Student: The target is a DUF2294 domain-containing protein from Nitrospiraceae.

Target sequence: MVVRLKGVLTPAERQLAKTVEGVEMVKQLRQNLIAQGRDKLCEQVGEITGAKVLGLFTDIDVQLGERVFVFTTDREIQYGTR

Starting minibinder: GPPDADYIEVDLERITEAQMREFEAKLRSRGALSAFLRRFFYEYRNSRSSASPPGYPEERSFAAMLFAILEAVDRQ

Predicted complex (target, then binder):
Amino acid sequence: MVVRLKGVLTPAERQLAKTVEGVEMVKQLRQNLIAQGRDKLCEQVGEITGAKVLGLFTDIDVQLGERVFVFTTDREIQYGTR
Amino acid sequence: GPPDADYIEVDLERITEAQMREFEAKLRSRGALSAFLRRFFYEYRNSRSSASPPGYPEERSFAAMLFAILEAVDRQ
């Protein structure tokens, strides 16, 4: 299951992203936040979808202001049904 | 158009305050409101002097993403 988020940067983060150092600061902040919430996020996705979440791959494109999540699951996700 | 079977897209800049409150309410009713998200929504409700939404951007992203996944699964 792939989730694409758009518009993920704050105005302050967009200003920081104008320099190489600022881009790295934004990446490190977002890495720390995801590390704090990763296990609970995967648990909640599993509860909502009815599948076991086996793994999560995620990265941010600071220039685009976008983040992608790829959740690997133990079964196909059923959309439009419970 | 409609998402692919395993593809969900969310634009965080188009989410309103009313939608964010709806996200919290739906997540709470499903028992999917984690301690991580409770902290975000608590700060959001208590309003800061800033015009920006409170909390970390990842918490806002997680709430919107979980709601979009829930809507995709719950729709007939």

All structures and binding outcomes here are computed, not measured.

The first trial changes the binder's A to P at position 5, E to P at position 17, and A to L at position 32. What happens?

Tutor: Predicted binding is about the same. In the binder's loops, P5 trades a backbone hydrogen bond to target Y79 for packing, while L32 adds target E47 to alanine's contacts with Q44 and I48. Helical position 17 stays off the interface, and binder S34 loses its hydrogen bond to target Q44. Gains and losses may cancel. The starting design remains the template, our running best.

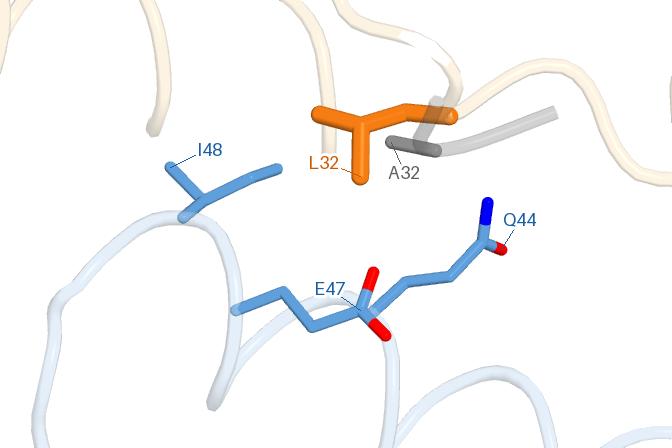
A to L at position 32 beside target Q44, E47 and I48, with the old side chain gray, the new orange and the target blue. These views use one predicted model apiece and draw its polar contacts as dashes; the text follows the consensus of the predictions, so the two can differ.

Student: What about P to Q at position 57?

Tutor: The model sees no real difference, so proline stays. In the binder's third helix, glutamine keeps the contact with target T10, reaches V8 and hydrogen-bonds to the G7 backbone, without evident benefit.

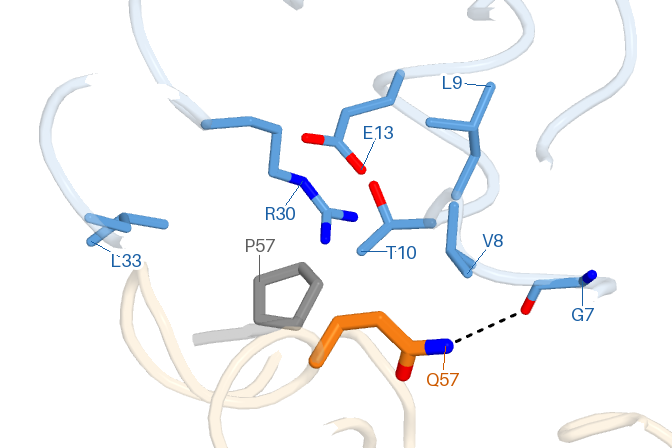
P to Q at position 57, near target G7, V8 and T10.

Student: And E to H at position 58, with R to G at position 75?

Tutor: Predicted binding is stronger, and this becomes the template. In the third helix, H58 still lies against target L33 but gives up glutamate's salt bridges to R30 and R67. Near the binder's end, G75 loses backbone hydrogen bonds to target G80 and T81. These losses don't explain the gain, and neither substitution can be credited alone.

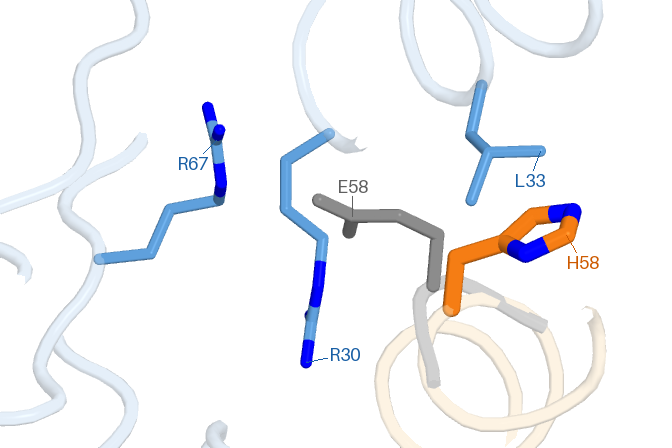
E to H at position 58, with target R30, L33 and R67.

Student: Next come D to M at position 6, D to Y at position 11, and A to L at position 72.

Tutor: That design is far less likely to bind, by the model, which cannot place it reliably. In the template, binder D6 pairs backbones with target V2 and hydrogen-bonds to Y79, strand residue D11 touches target K6, and helical A72 meets target Y79 and G80. Methionine cannot match aspartate's side-chain hydrogen bonding, but any of the three could be responsible.

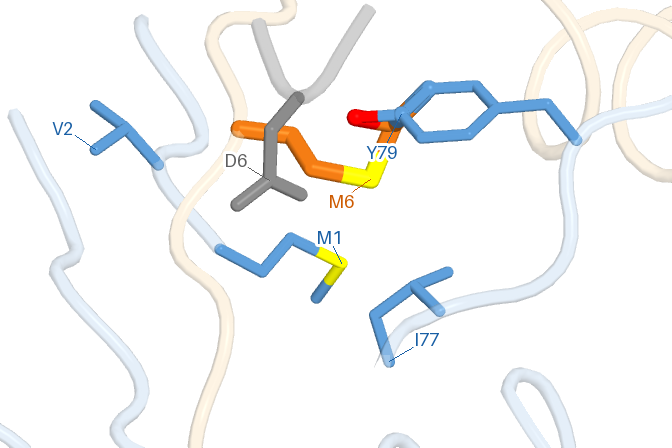
D to M at position 6, near target M1, V2 and Y79.

Student: How about L to Y at position 12, L to V at position 27, and L to R at position 66?

Tutor: Predicted binding is much weaker, with no dependable binding arrangement. The template's L12, just past its strand, lies against target G7 and V8, while helical L27 only grazes I48. Binder L66, in the third helix, nestles among target L41, Q44, V45 and I48. Putting a charge into that mostly hydrophobic patch is a plausible cause, though it isn't isolated.

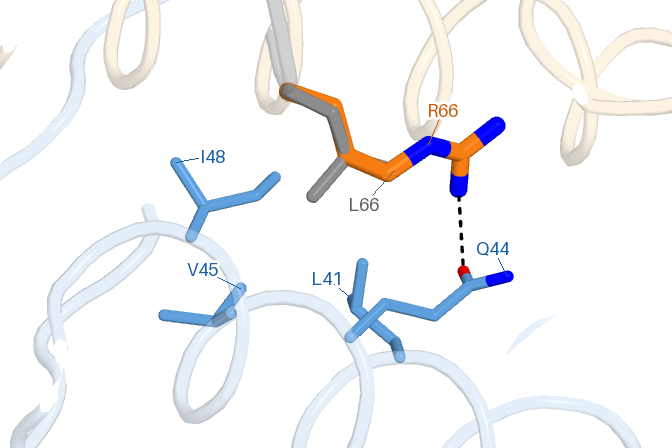
L to R at position 66, among target L41, Q44, V45 and I48.

Student: What does A to P at position 5 do alone?

Tutor: It weakens predicted binding. In this template, either residue merely brushes target Y79, so the contacts offer no explanation. Proline may restrict the loop leading into the binder's strand.

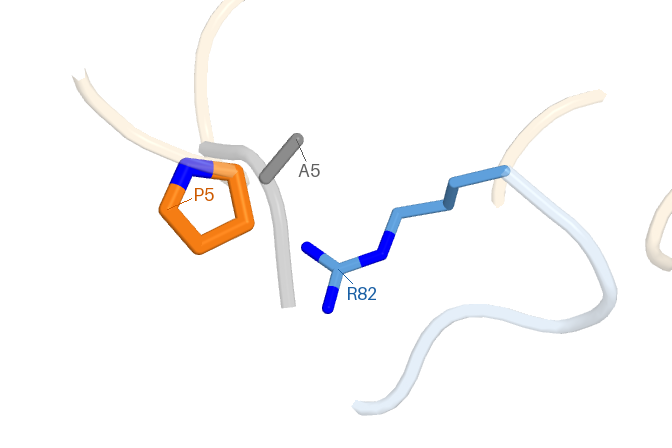
A to P at position 5, with target R82.

Student: And L to R at position 33?

Tutor: The design is less likely to bind, by the model. Neither residue in this binder loop makes lasting contact with the target, so any effect is presumably indirect.

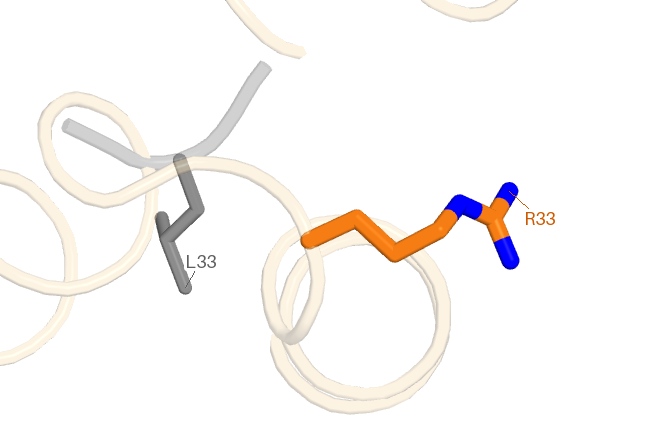
L to R at position 33, with the old binder overlaid on the new pose and no target residue close enough to draw.

Student: Take D to R at position 4, A to L at position 5, and P to L at position 57.

Tutor: Predicted binding comes out weaker. In the binder's opening loop, R4 removes a possible repulsion with target E76 but finds no partner, and L5 still only skims Y79. Binder L57 loses proline's packing against target T10 and R30, which may be the cost, though the substitutions aren't separated.

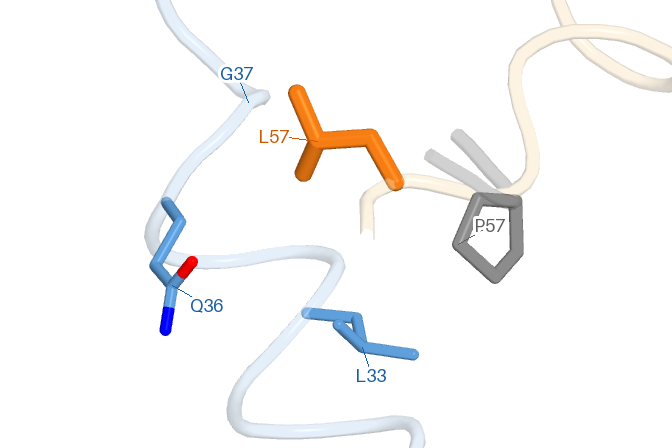
P to L at position 57, with the old binder overlaid on the new pose, near target L33, Q36 and G37.

Student: What follows from I to V at position 8 and D to K at position 74?

Tutor: Much weaker predicted binding. The shorter V8 keeps the binder strand's backbone bonds to target V2 and R4, but touches V3 instead of M1. At the third helix's end, K74 engages target Q78, Y79 and G80, while binder V73 loses its backbone bond to G80. Either rearrangement could outweigh the added contacts.

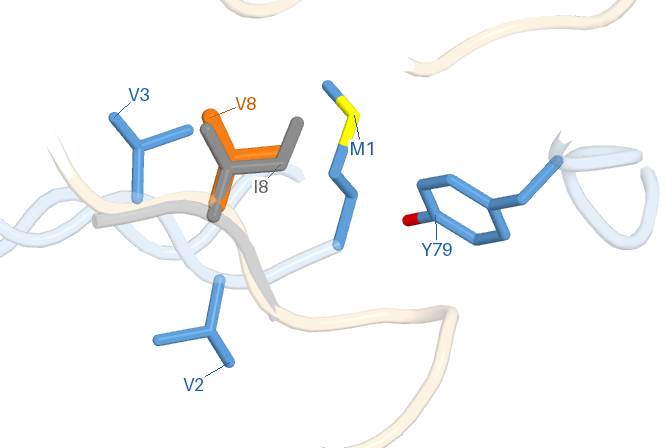
I to V at position 8, beside target M1, V2, V3 and Y79.

Student: Now G to E at position 55, F to L at position 62, and A to R at position 72?

Tutor: This design is more likely to bind, by the model, and all three carry forward. Binder loop residue E55 gains contact with target T10. In the third helix, L62 keeps only target L41 from phenylalanine's wider patch, while binder H58 now reaches target I34. Binder R72 retains alanine's contacts with target Y79 and G80. The smaller leucine may let the helix settle differently, but the credit belongs to the set.

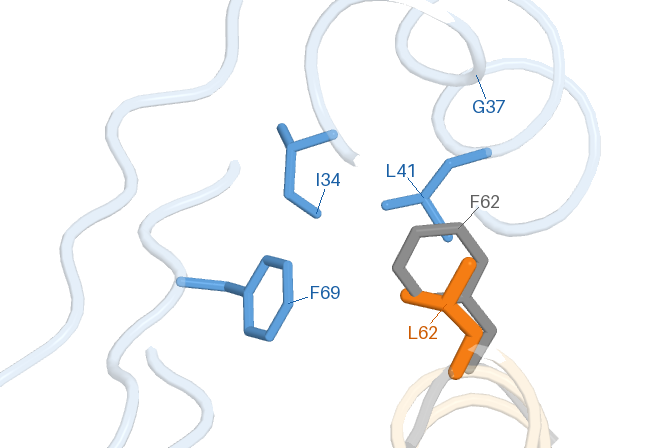
F to L at position 62, with target I34, G37, L41 and F69.

Student: What about H to Y at position 58?

Tutor: Predicted binding hardly moves, so histidine stays. Both rings rest on target L33 and I34, and tyrosine's extra hydrogen bond to the L33 backbone brings no clear advantage.

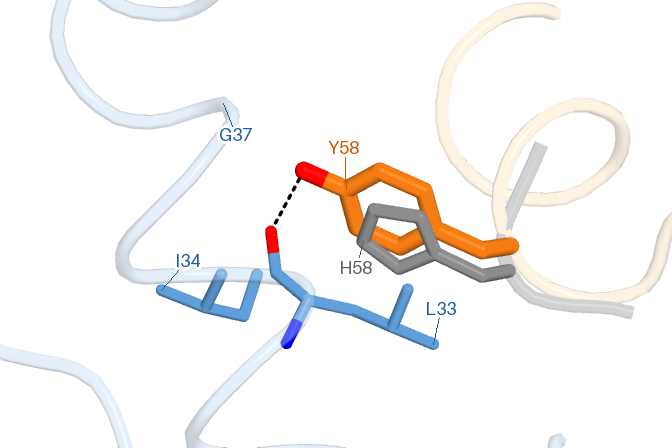
H to Y at position 58, beside target L33, I34 and G37.

Student: Suppose H to Y at position 58 comes with D to E at position 4 and V to S at position 73.

Tutor: Then predicted binding is far weaker. Binder Y58 behaves as it does alone, and position 4 stays clear of the target. In the third helix, S73 loses valine's packing on target T49 and its backbone bond to G80. That makes the small, polar serine the likeliest culprit.

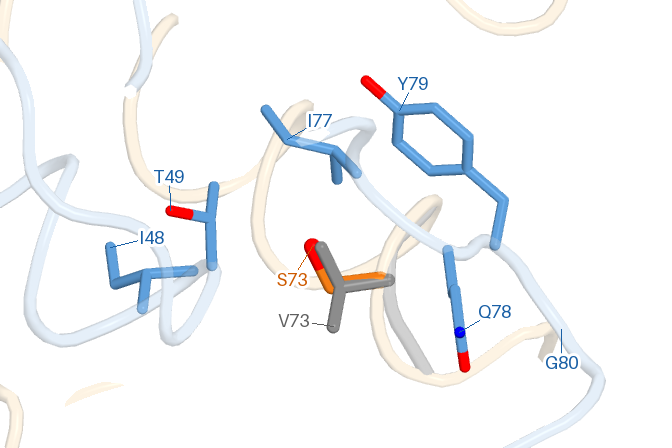
V to S at position 73, near target I48, T49, Y79 and G80.

Student: And A to L at position 32 by itself?

Tutor: Predicted binding strengthens, giving a new template. The binder loop keeps its backbone bond to target Q44, and leucine's longer nonpolar side chain adds packing against E47 and I48. In the first trial, the accompanying prolines or the different template may have masked this benefit.

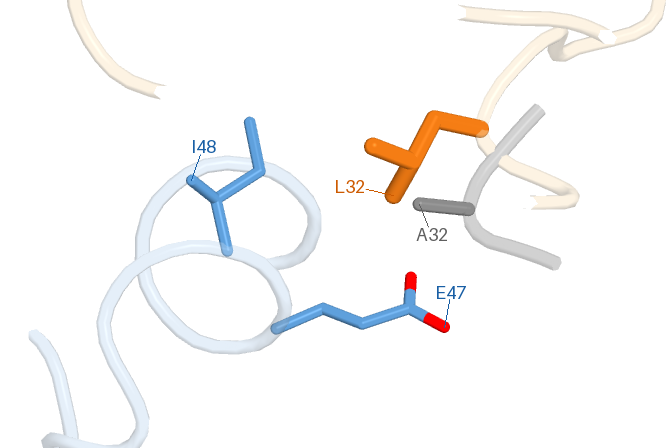
A to L at position 32, against target E47 and I48.

Student: How does A to E at position 51 fare?

Tutor: It is less likely to bind, by the model. This binder loop position has no steady target contact before or after, so the contacts leave the drop unexplained.

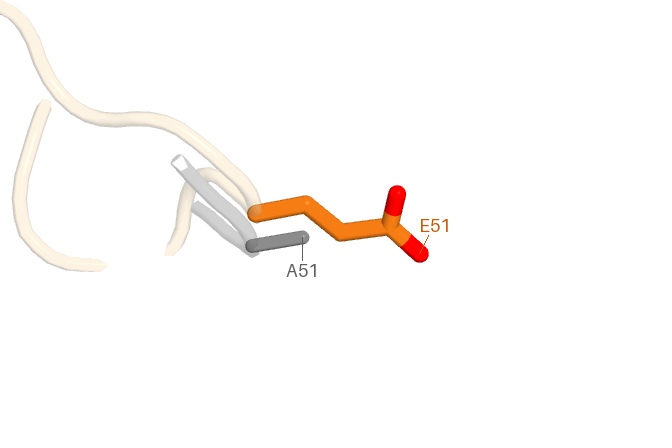
A to E at position 51, with no target residue near enough to show.

Student: Consider D to G at position 6, L to Y at position 37, and P to D at position 53.

Tutor: Predicted binding is much weaker. Binder G6 keeps the backbone bond to target V2 but loses M1 and Y79. In the second helix, Y37 presses on target Q44, and binder L32 loses its hold on Q44 and I48, perhaps through crowding. Loop position 53 touches neither before nor after. Either disrupted site could matter.

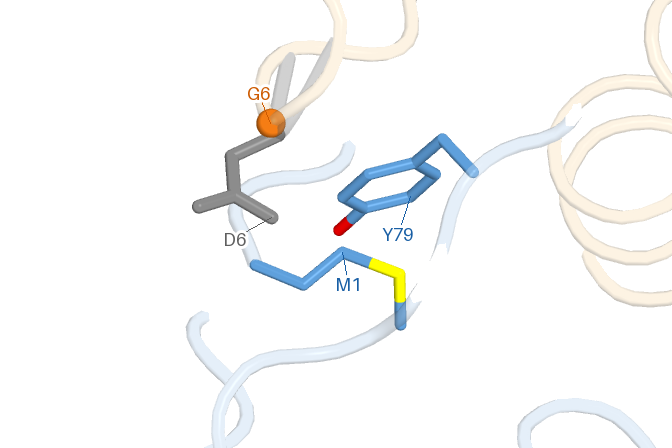
D to G at position 6, with target M1 and Y79.

Student: What of E to Q at position 9, L to T at position 32, and E to V at position 55?

Tutor: The model makes this far less likely to bind. On the binder's strand, neutral Q9 hydrogen-bonds to target R4 but forfeits the salt bridges to R4 and K6. Binder T32 only grazes target E47, and V55 loses target T10. All three losses could contribute.

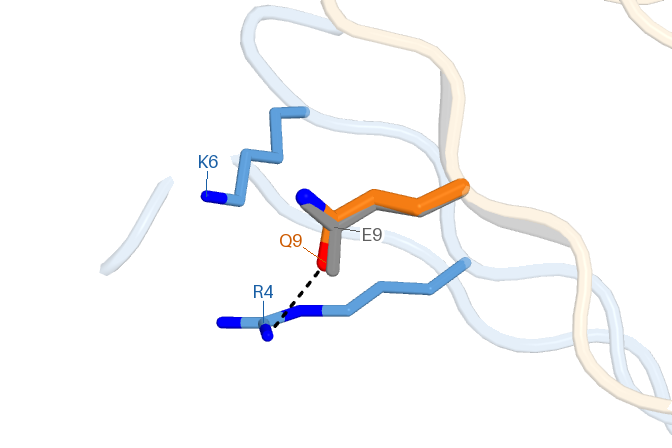
E to Q at position 9, facing target R4 and K6.

Student: And E to D at position 13?

Tutor: Predicted binding is essentially unchanged, so glutamate stays. The shorter aspartate in this binder loop loses contact with target G7 but keeps the salt bridge to R14, suggesting that charge matters more than length here.

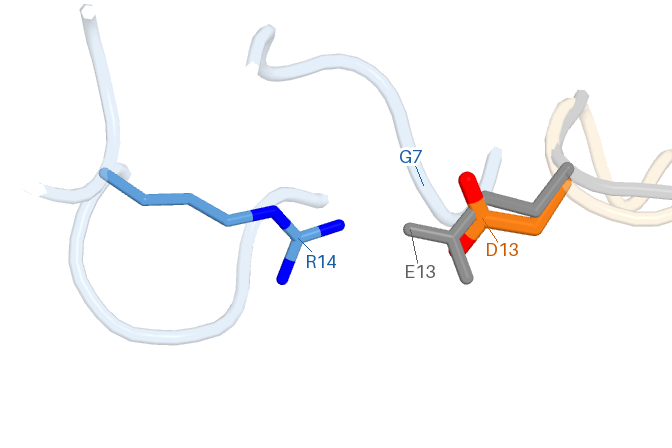
E to D at position 13, with target G7 and R14.

Student: Which design is best overall?

Tutor: The template with E to H at position 58, R to G at 75, G to E at 55, F to L at 62, A to R at 72, and A to L at 32. Its predicted binding is far stronger than the starting design's, with a confidently modelled interface.

Final sequence: GPPDADYIEVDLERITEAQMREFEAKLRSRGLLSAFLRRFFYEYRNSRSSASPPEYPHERSLAAMLFAILERVDGQ

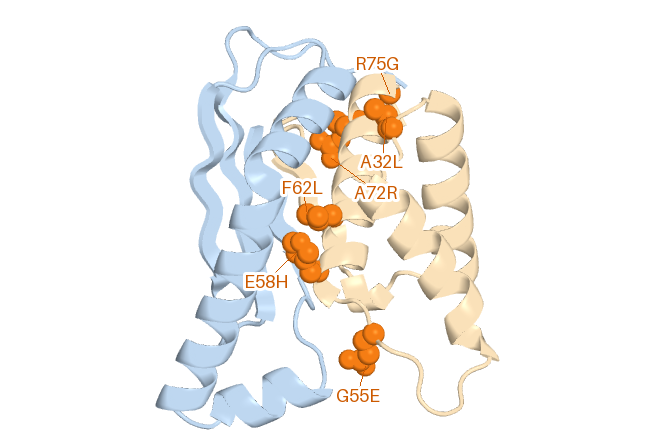
The final complex, with the target pale blue, the binder pale orange and the substituted side chains as orange spheres.

Student: So what does this target want from a binder?

Tutor: The predictions favor backbone pairing between binder positions 6 to 12 and target V2, R4 and K6. Along that stretch they favor aspartate at 6 for target Y79, isoleucine at 8 for M1 and V3, and acidic residues at 9 and 13 for R4, K6 and R14.

They also favor a hydrophobic helix face, with binder L62, M65, L66, I69, L70 and V73 covering target V3, L41, I48, T49, F69 and F71. Either histidine or tyrosine at 58 suits target L33 and I34. The clearest single gain is binder L32 against target E47 and I48.

They argue against proline at binder position 5, arginine at 33 and glutamate at 51. Less certainly, since these come in combinations, they disfavor replacing D6, neutralizing E9, or putting a charge at 66 or a small polar residue at 73. Extra hydrogen bonds alone do not reliably strengthen predicted binding.